The binder covers a patch of short strands and loops on the Rieske iron-sulfur subunit of a Micrococcaceae cytochrome bc1 complex. This surface mixes charged side chains with accessible backbone and a loop containing proline, cysteine and histidine.

Target: MNEMTVGPPTRRVLLGTTLAVGSVATLAACGGGSKTDPLPSATGTPNDAGPVSALPVGGSASLSVGGHDYLFYRPDEATVLAYTSICTHQGCTVGVTKALFKCPCHGSEYSHSDGSVIQGPAPKPLTRYAAEIKDGKIVLYL

Starting 67-residue minibinder: GAEEEFLETIELMKNEVRKLPNYSEEMIEESLRANVERYLGEYSEEERRRYYRKYRRELIRVLRRKQ

Predicted structure:
């Protein structure tokens, strides 16, 4: 079997590999480690946010828990993503539209997928919370 | 389309006006102006002014009702 070893071997080894690679590449990956918040752990207090039918697959909803609104997105059967509804610009209530989360006060827009800012003036992503589907209900951890 | 997205935004604005105790006419005007420009930018200036006036009245009506 002719391996990719082709290369005059030297290529592979060298190293070009070792040197530049390791270090810098990881830092570049760090660049990719961008502003996406890590997924929150489910260590908080569980709260019933309503029946799973309130959040169809592929859909979003604003649901009230403990007198406060939270935003949810369900990309597939098993996954529920949850966010604060408090806009990071000036604290208006962020609402749900078909394509994204939108703050109507100054037009900030946020991604369903990770709460990141699509369009300002909001300066930061929405805070994320752990959520899951359990026994036909949406459970939000606060 | 553009009008549909704008009208969705108007409904969100109505909800916000209903929720916040200190909402003001100036806040309504600022938000409405921004959203008319954002979603109805392809409309003529005369049409944009017409949408602005219509929905300003509706939003102010919502503001007054919450007292």

The binder meets this patch with two helices. From the first, Thr9, Leu12 and Met13 rest on the target's Pro104, while Glu16 hydrogen-bonds to target Thr93. From the second, Ser31, Asn35, Arg38 and Tyr39 form hydrogen bonds along the target's surface.

All structures and binding effects here are computed, and none has been tested by experiment. Each round edits the parent, the best binder so far, and is compared with it.

## Round 1: position 31

Changing serine 31 to glutamine leaves predicted affinity essentially unchanged. In the second helix, serine touches target Cys105 and hydrogen-bonds to its backbone. The longer glutamine keeps only the packing, and binder Tyr39 loses its hydrogen bond to target Lys102. These bonds appear dispensable here, but the edit gains nothing and is not kept.

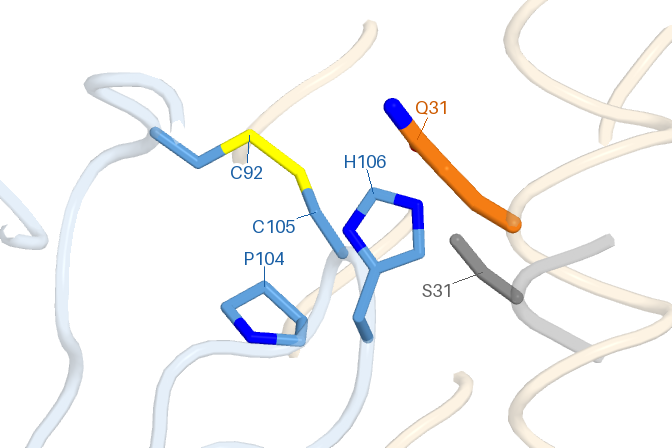
Serine 31 (gray) to glutamine (orange), beside target Cys92, Pro104, Cys105 and His106 (blue). Each close-up shows one of several predicted models, with close polar atoms joined by dashes; the discussion ignores those that don't recur across predictions.

## Round 2: positions 9 and 20

Threonine 9 to isoleucine, together with leucine 20 to methionine, is predicted to strengthen binding. Isoleucine still lies against target Lys102 but gives up threonine's hydrogen bond to it and the contact with target Pro104. Binder Tyr39 also leaves Lys102, and loop position 20 has no persistent target contact before or after. The contacts do not explain the gain, and neither edit can be credited alone. Both enter the parent.

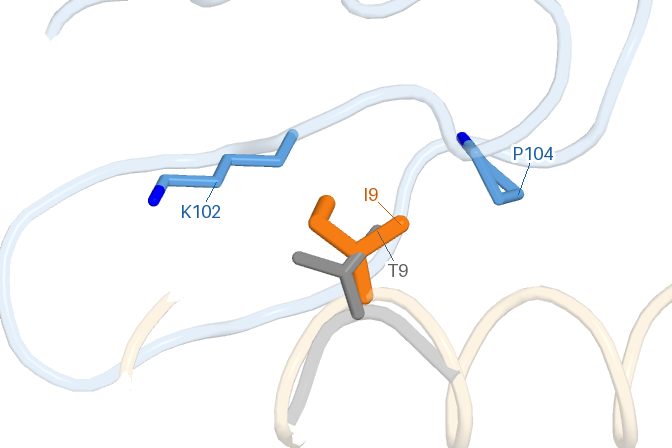
Threonine 9 to isoleucine, with target Lys102 and Pro104.

## Round 3: positions 5 and 8

Glutamate 5 to aspartate and glutamate 8 to arginine are together predicted to weaken binding sharply. In the parent's first helix, Glu5 only grazes target Lys102, while Glu8 rests on target Thr97 and hydrogen-bonds to the backbone of Lys98. The variant cannot be placed reliably on the target. A positive charge near these lysines may be unfavorable, although the shortened residue 5 could also contribute. The parent stands.

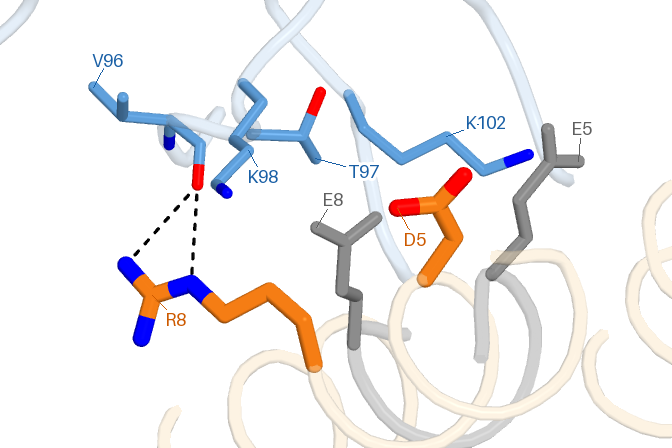
Glutamate 5 to aspartate and glutamate 8 to arginine, near target Val96, Thr97, Lys98 and Lys102.

## Round 4: positions 9 and 39

With isoleucine 9 to aspartate and tyrosine 39 to glutamine, predicted affinity is much lower. The parent's Ile9 lies against target Lys102, and its Tyr39 hydrogen-bonds to target Glu109. The variant's placement is uncertain, so its new contacts are unknown. Simply adding an acid near Lys102 does not appear sufficient, and both edits are dropped.

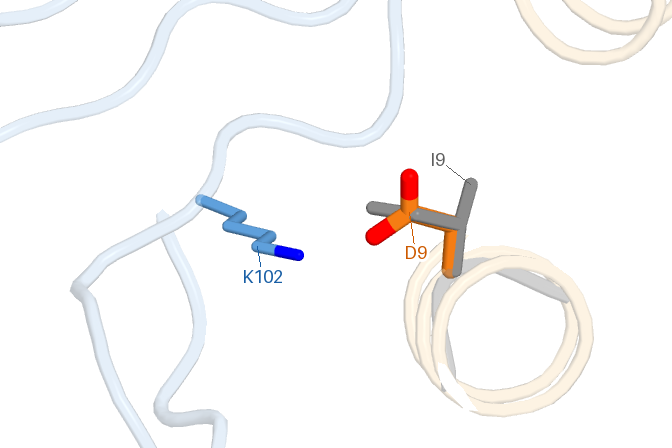
Isoleucine 9 to aspartate, superimposed on the parent's pose beside target Lys102.

## Round 5: position 5

Glutamate 5 to alanine is predicted to destabilize the complex severely. No dependable binding arrangement emerges, and the glutamate's glancing contact with target Lys102 hardly explains so large an effect. Its charge may attract the target's lysines from a distance, which would implicate side-chain length too if the earlier aspartate was harmful. Glu5 stays.

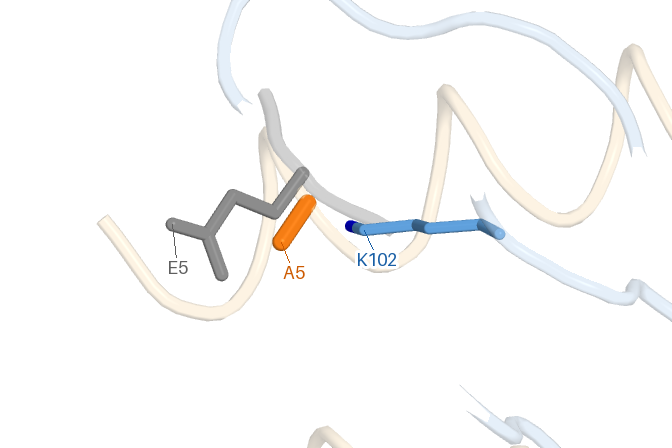
Glutamate 5 to alanine, with target Lys102.

## Round 6: positions 13 and 38

Methionine 13 to phenylalanine, paired with arginine 38 to tyrosine, is predicted to diminish binding greatly. The parent's Met13 rests on target Pro104, while Arg38 lies along target Gln119 and hydrogen-bonds to the backbones of Gly107 and Gly120. No reliable pose is found for the variant. Rigid rings may fit poorly where flexible chains sat, and neither edit is retained.

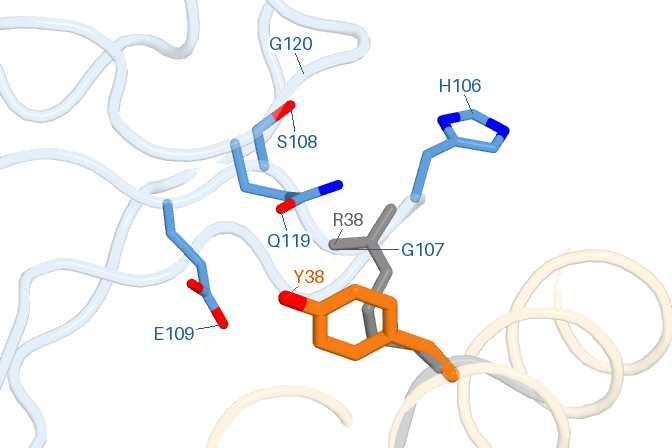
Arginine 38 to tyrosine, overlaid on the parent's pose near target Gly107, Gln119 and Gly120.

## Round 7: positions 8 and 30

Predicted affinity is far lower after glutamate 8 to arginine and glutamate 30 to lysine. These charge reversals replace the residue that contacts target Thr97 and Lys98 and the one that hydrogen-bonds to target His106. The variant has no well-defined pose. Arg8 has now appeared in two unfavorable pairs, which casts suspicion on it without isolating it. The parent is unchanged.

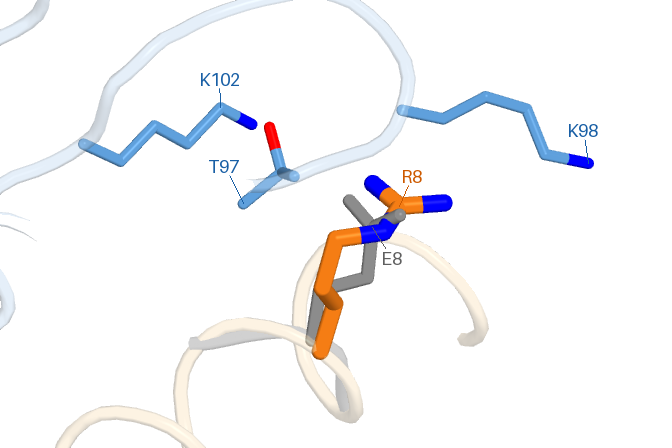
Glutamate 8 to arginine, placed on the parent's pose near target Thr97, Lys98 and Lys102.

## Round 8: positions 38 and 39

Arginine 38 to methionine with tyrosine 39 to arginine is predicted to weaken binding markedly. Methionine cannot donate arginine's hydrogen bonds to the target backbone. The new Arg39 might pair with target Glu109, tyrosine's former partner, but could also be repelled by target Lys102. Without a trustworthy pose these remain conjectures, and the pair is discarded.

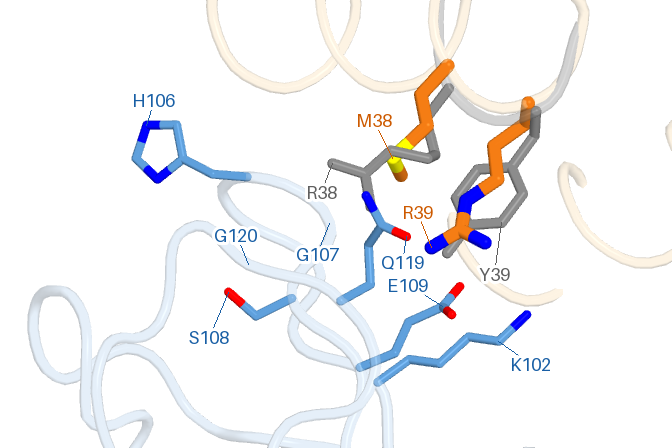
Arginine 38 to methionine and tyrosine 39 to arginine, superimposed on the parent's pose near target Lys102, Gly107, Glu109 and Gly120.

## Round 9: positions 16 and 31

Glutamate 16 to aspartate and serine 31 to proline are jointly predicted to destabilize the complex greatly. The parent's Glu16 touches target Cys92 and hydrogen-bonds to both the side chain and backbone of Thr93. Aspartate may be too short to do this, while proline lacks the hydroxyl that meets target Cys105 and could distort the second helix. The variant's position is unresolved, and the parent remains.

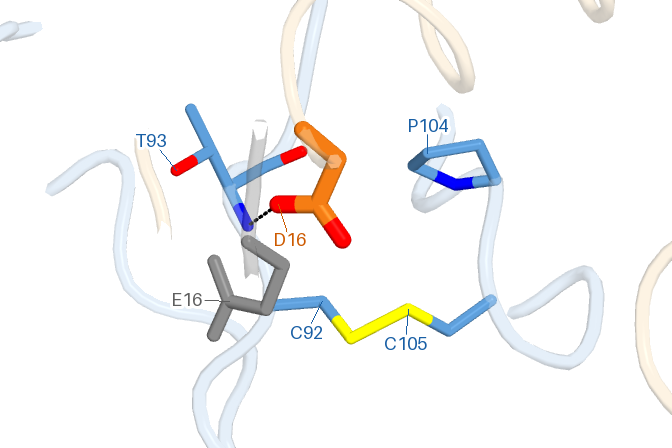
Glutamate 16 to aspartate, with target Cys92, Thr93, Pro104 and Cys105.

## Round 10: position 38

Arginine 38 to glutamine, on its own, gives a much lower predicted affinity. Glutamine touches target Gly107 and still hydrogen-bonds to its backbone, but loses the bond to Gly120 and the contact with Gln119. Arginine's length and broad guanidinium group probably matter because they span two separate stretches of the target. Arg38 is retained.

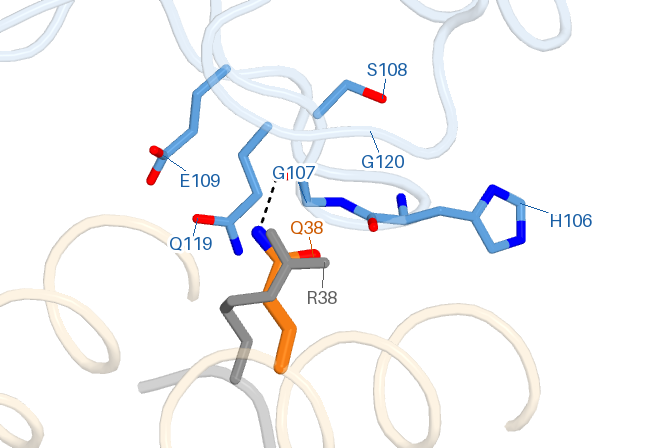
Arginine 38 to glutamine, near target Gly107, Gln119 and Gly120.

## Round 11: positions 9 and 38

Isoleucine 9 to tyrosine plus arginine 38 to phenylalanine is predicted to diminish binding severely. The variant does not settle into a credible pose. Phenylalanine cannot replace the hydrogen bonds to target Gly107 and Gly120, and tyrosine may be too bulky where isoleucine meets target Lys102. Neither edit goes forward.

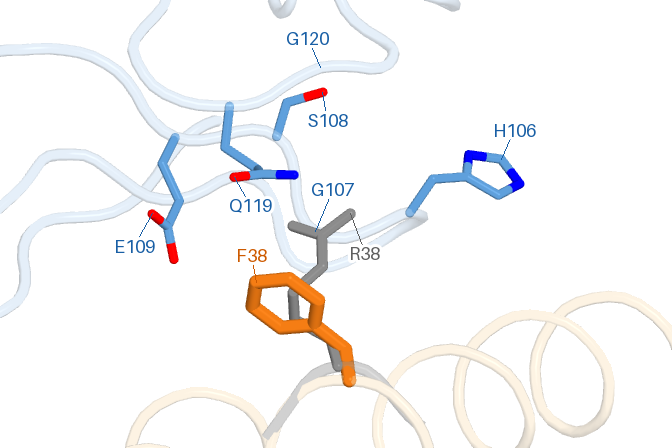
Arginine 38 to phenylalanine, overlaid on the parent's pose near target Gly107, Gln119 and Gly120.

## Round 12: position 9

Isoleucine 9 to glutamine is predicted to weaken binding substantially. Glutamine could in principle hydrogen-bond to target Lys102, which isoleucine only touches, yet the complex is no longer modeled with confidence. The site may prefer a compact side chain branched close to the backbone. The parent keeps Ile9.

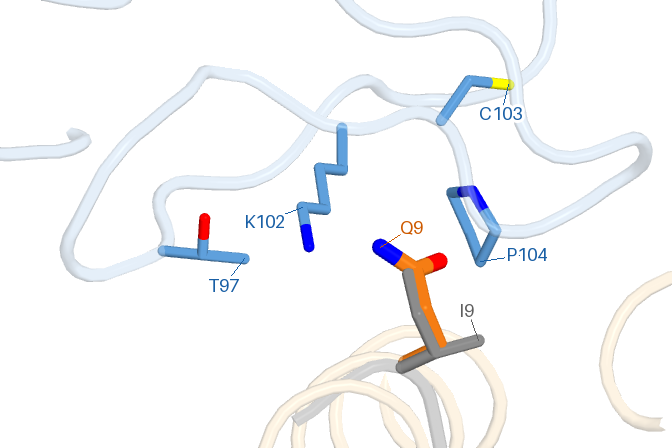
Isoleucine 9 to glutamine, placed on the parent's pose beside target Thr97, Lys102, Cys103 and Pro104.

## Round 13: positions 38 and 39

For arginine 38 to threonine with tyrosine 39 to phenylalanine, predicted affinity is far lower. Threonine is probably too short to bridge target Gly107 and Gly120, and phenylalanine lacks the hydroxyl that bonds to target Glu109. The pose is uncertain, and losing Arg38 could suffice to explain the result. Both edits are set aside.

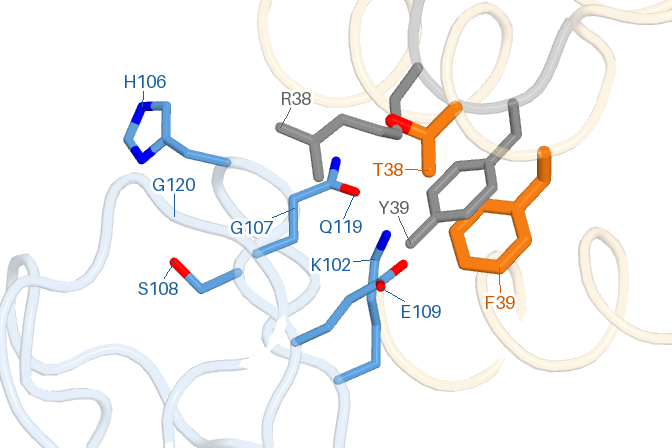
Arginine 38 to threonine and tyrosine 39 to phenylalanine, near target Gly107, Glu109, Gln119 and Gly120.

## Round 14: positions 34 and 39

Alanine 34 to isoleucine, combined with tyrosine 39 to aspartate, is predicted to boost binding. Alanine had no lasting target contact, whereas isoleucine reaches target His106. Aspartate trades tyrosine's hydrogen bond to target Glu109 for a salt bridge with Lys102, though it sits near Glu109's like charge. Binder Arg38 gains a hydrogen bond to the His106 backbone, and binder Glu30 loses its bond to that residue. The added packing and charge pairing plausibly outweigh the costs, but their shares are unknown. This variant becomes the parent.

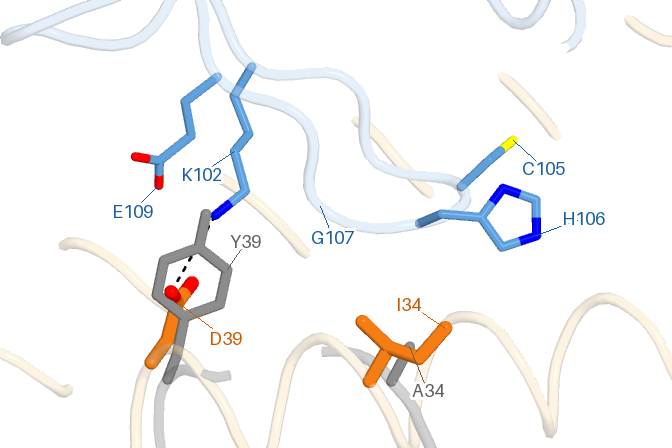
Alanine 34 to isoleucine and tyrosine 39 to aspartate, with target Lys102, His106 and Glu109.

## Round 15: position 9

Isoleucine 9 to threonine, which restores the starting residue, is predicted to stabilize the complex. Threonine keeps the contact with target Lys102 and adds a hydrogen bond to it. Binder Asn35 also gains a bond to Lys102, while binder Glu16 loses touch with target Cys92. Threonine probably suits the site by combining isoleucine's branching with a hydroxyl. The earlier gain with Ile9 may therefore have come from Met20 or depended on the different neighbors. The edit is kept.

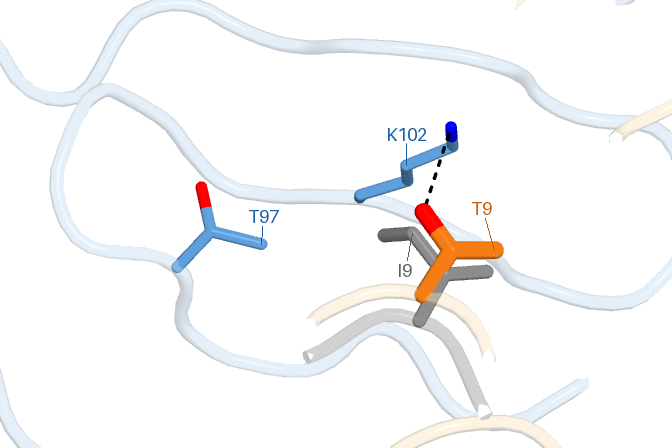
Isoleucine 9 to threonine, with target Thr97 and Lys102.

## Round 16: positions 13 and 42

Methionine 13 to tyrosine with glutamate 42 to histidine is predicted to weaken binding sharply. Tyrosine keeps methionine's contact with target Pro104 and extends to Cys105. Binder Thr9 now touches Pro104, and binder Glu16 touches Cys92 and Cys105. Loop position 42 makes no sustained target contact in either form. The added contacts do not explain the loss, which might reflect strain from the ring or the missing negative charge. The parent is retained.

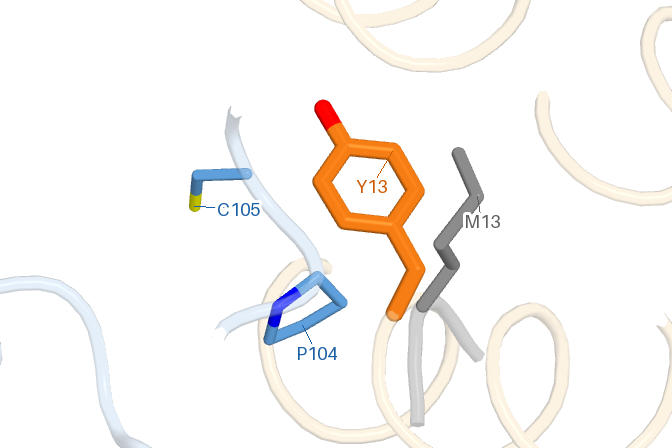
Methionine 13 to tyrosine, with target Pro104 and Cys105.

## The resulting design

The best design is that of round 15, which differs from the start by leucine 20 to methionine, alanine 34 to isoleucine and tyrosine 39 to aspartate. Its predicted affinity is much higher than the starting binder's, and its interface is modeled with confidence.

Final sequence: GAEEEFLETIELMKNEVRKMPNYSEEMIEESLRINVERDLGEYSEEERRRYYRKYRRELIRVLRRKQ

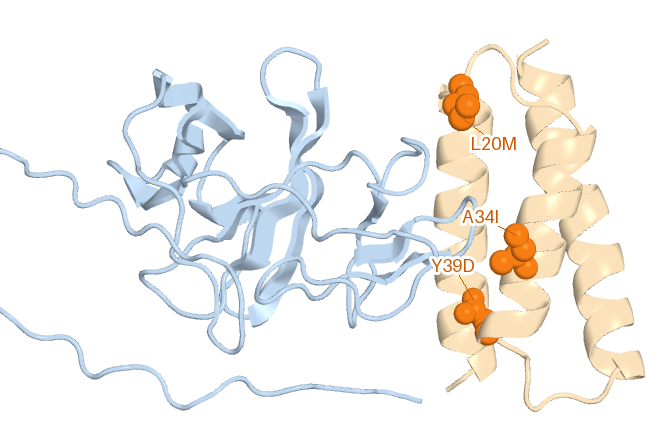
The final complex, with the target in pale blue, the binder in pale orange and the side chains that differ from the start as orange spheres.

## What the target favors

The predictions favor surrounding target Lys102 with compact polar groups from binder Thr9, Asn35 and Asp39. They favor arginine at binder position 38, long enough to bond to the backbones of target His106, Gly107 and Gly120. Nonpolar contact comes from binder Leu12 and Met13 on target Pro104, and from binder Ile34 on target His106. The favored design also keeps binder Glu16 and Lys19 bonded to target Thr93, with Lys19 pairing with target Asp69, and retains acids at binder positions 5 and 8 near the target's lysines.

The clearest edits to avoid, each predicted to weaken binding alone, are glutamine at binder position 9 or 38 and alanine at 5. Every other replacement of Arg38 also fares poorly, as do rings at 9 or 13, positive charges at 8, 30 or 39, aspartate at 16 and proline at 31, though these are seen only in pairs.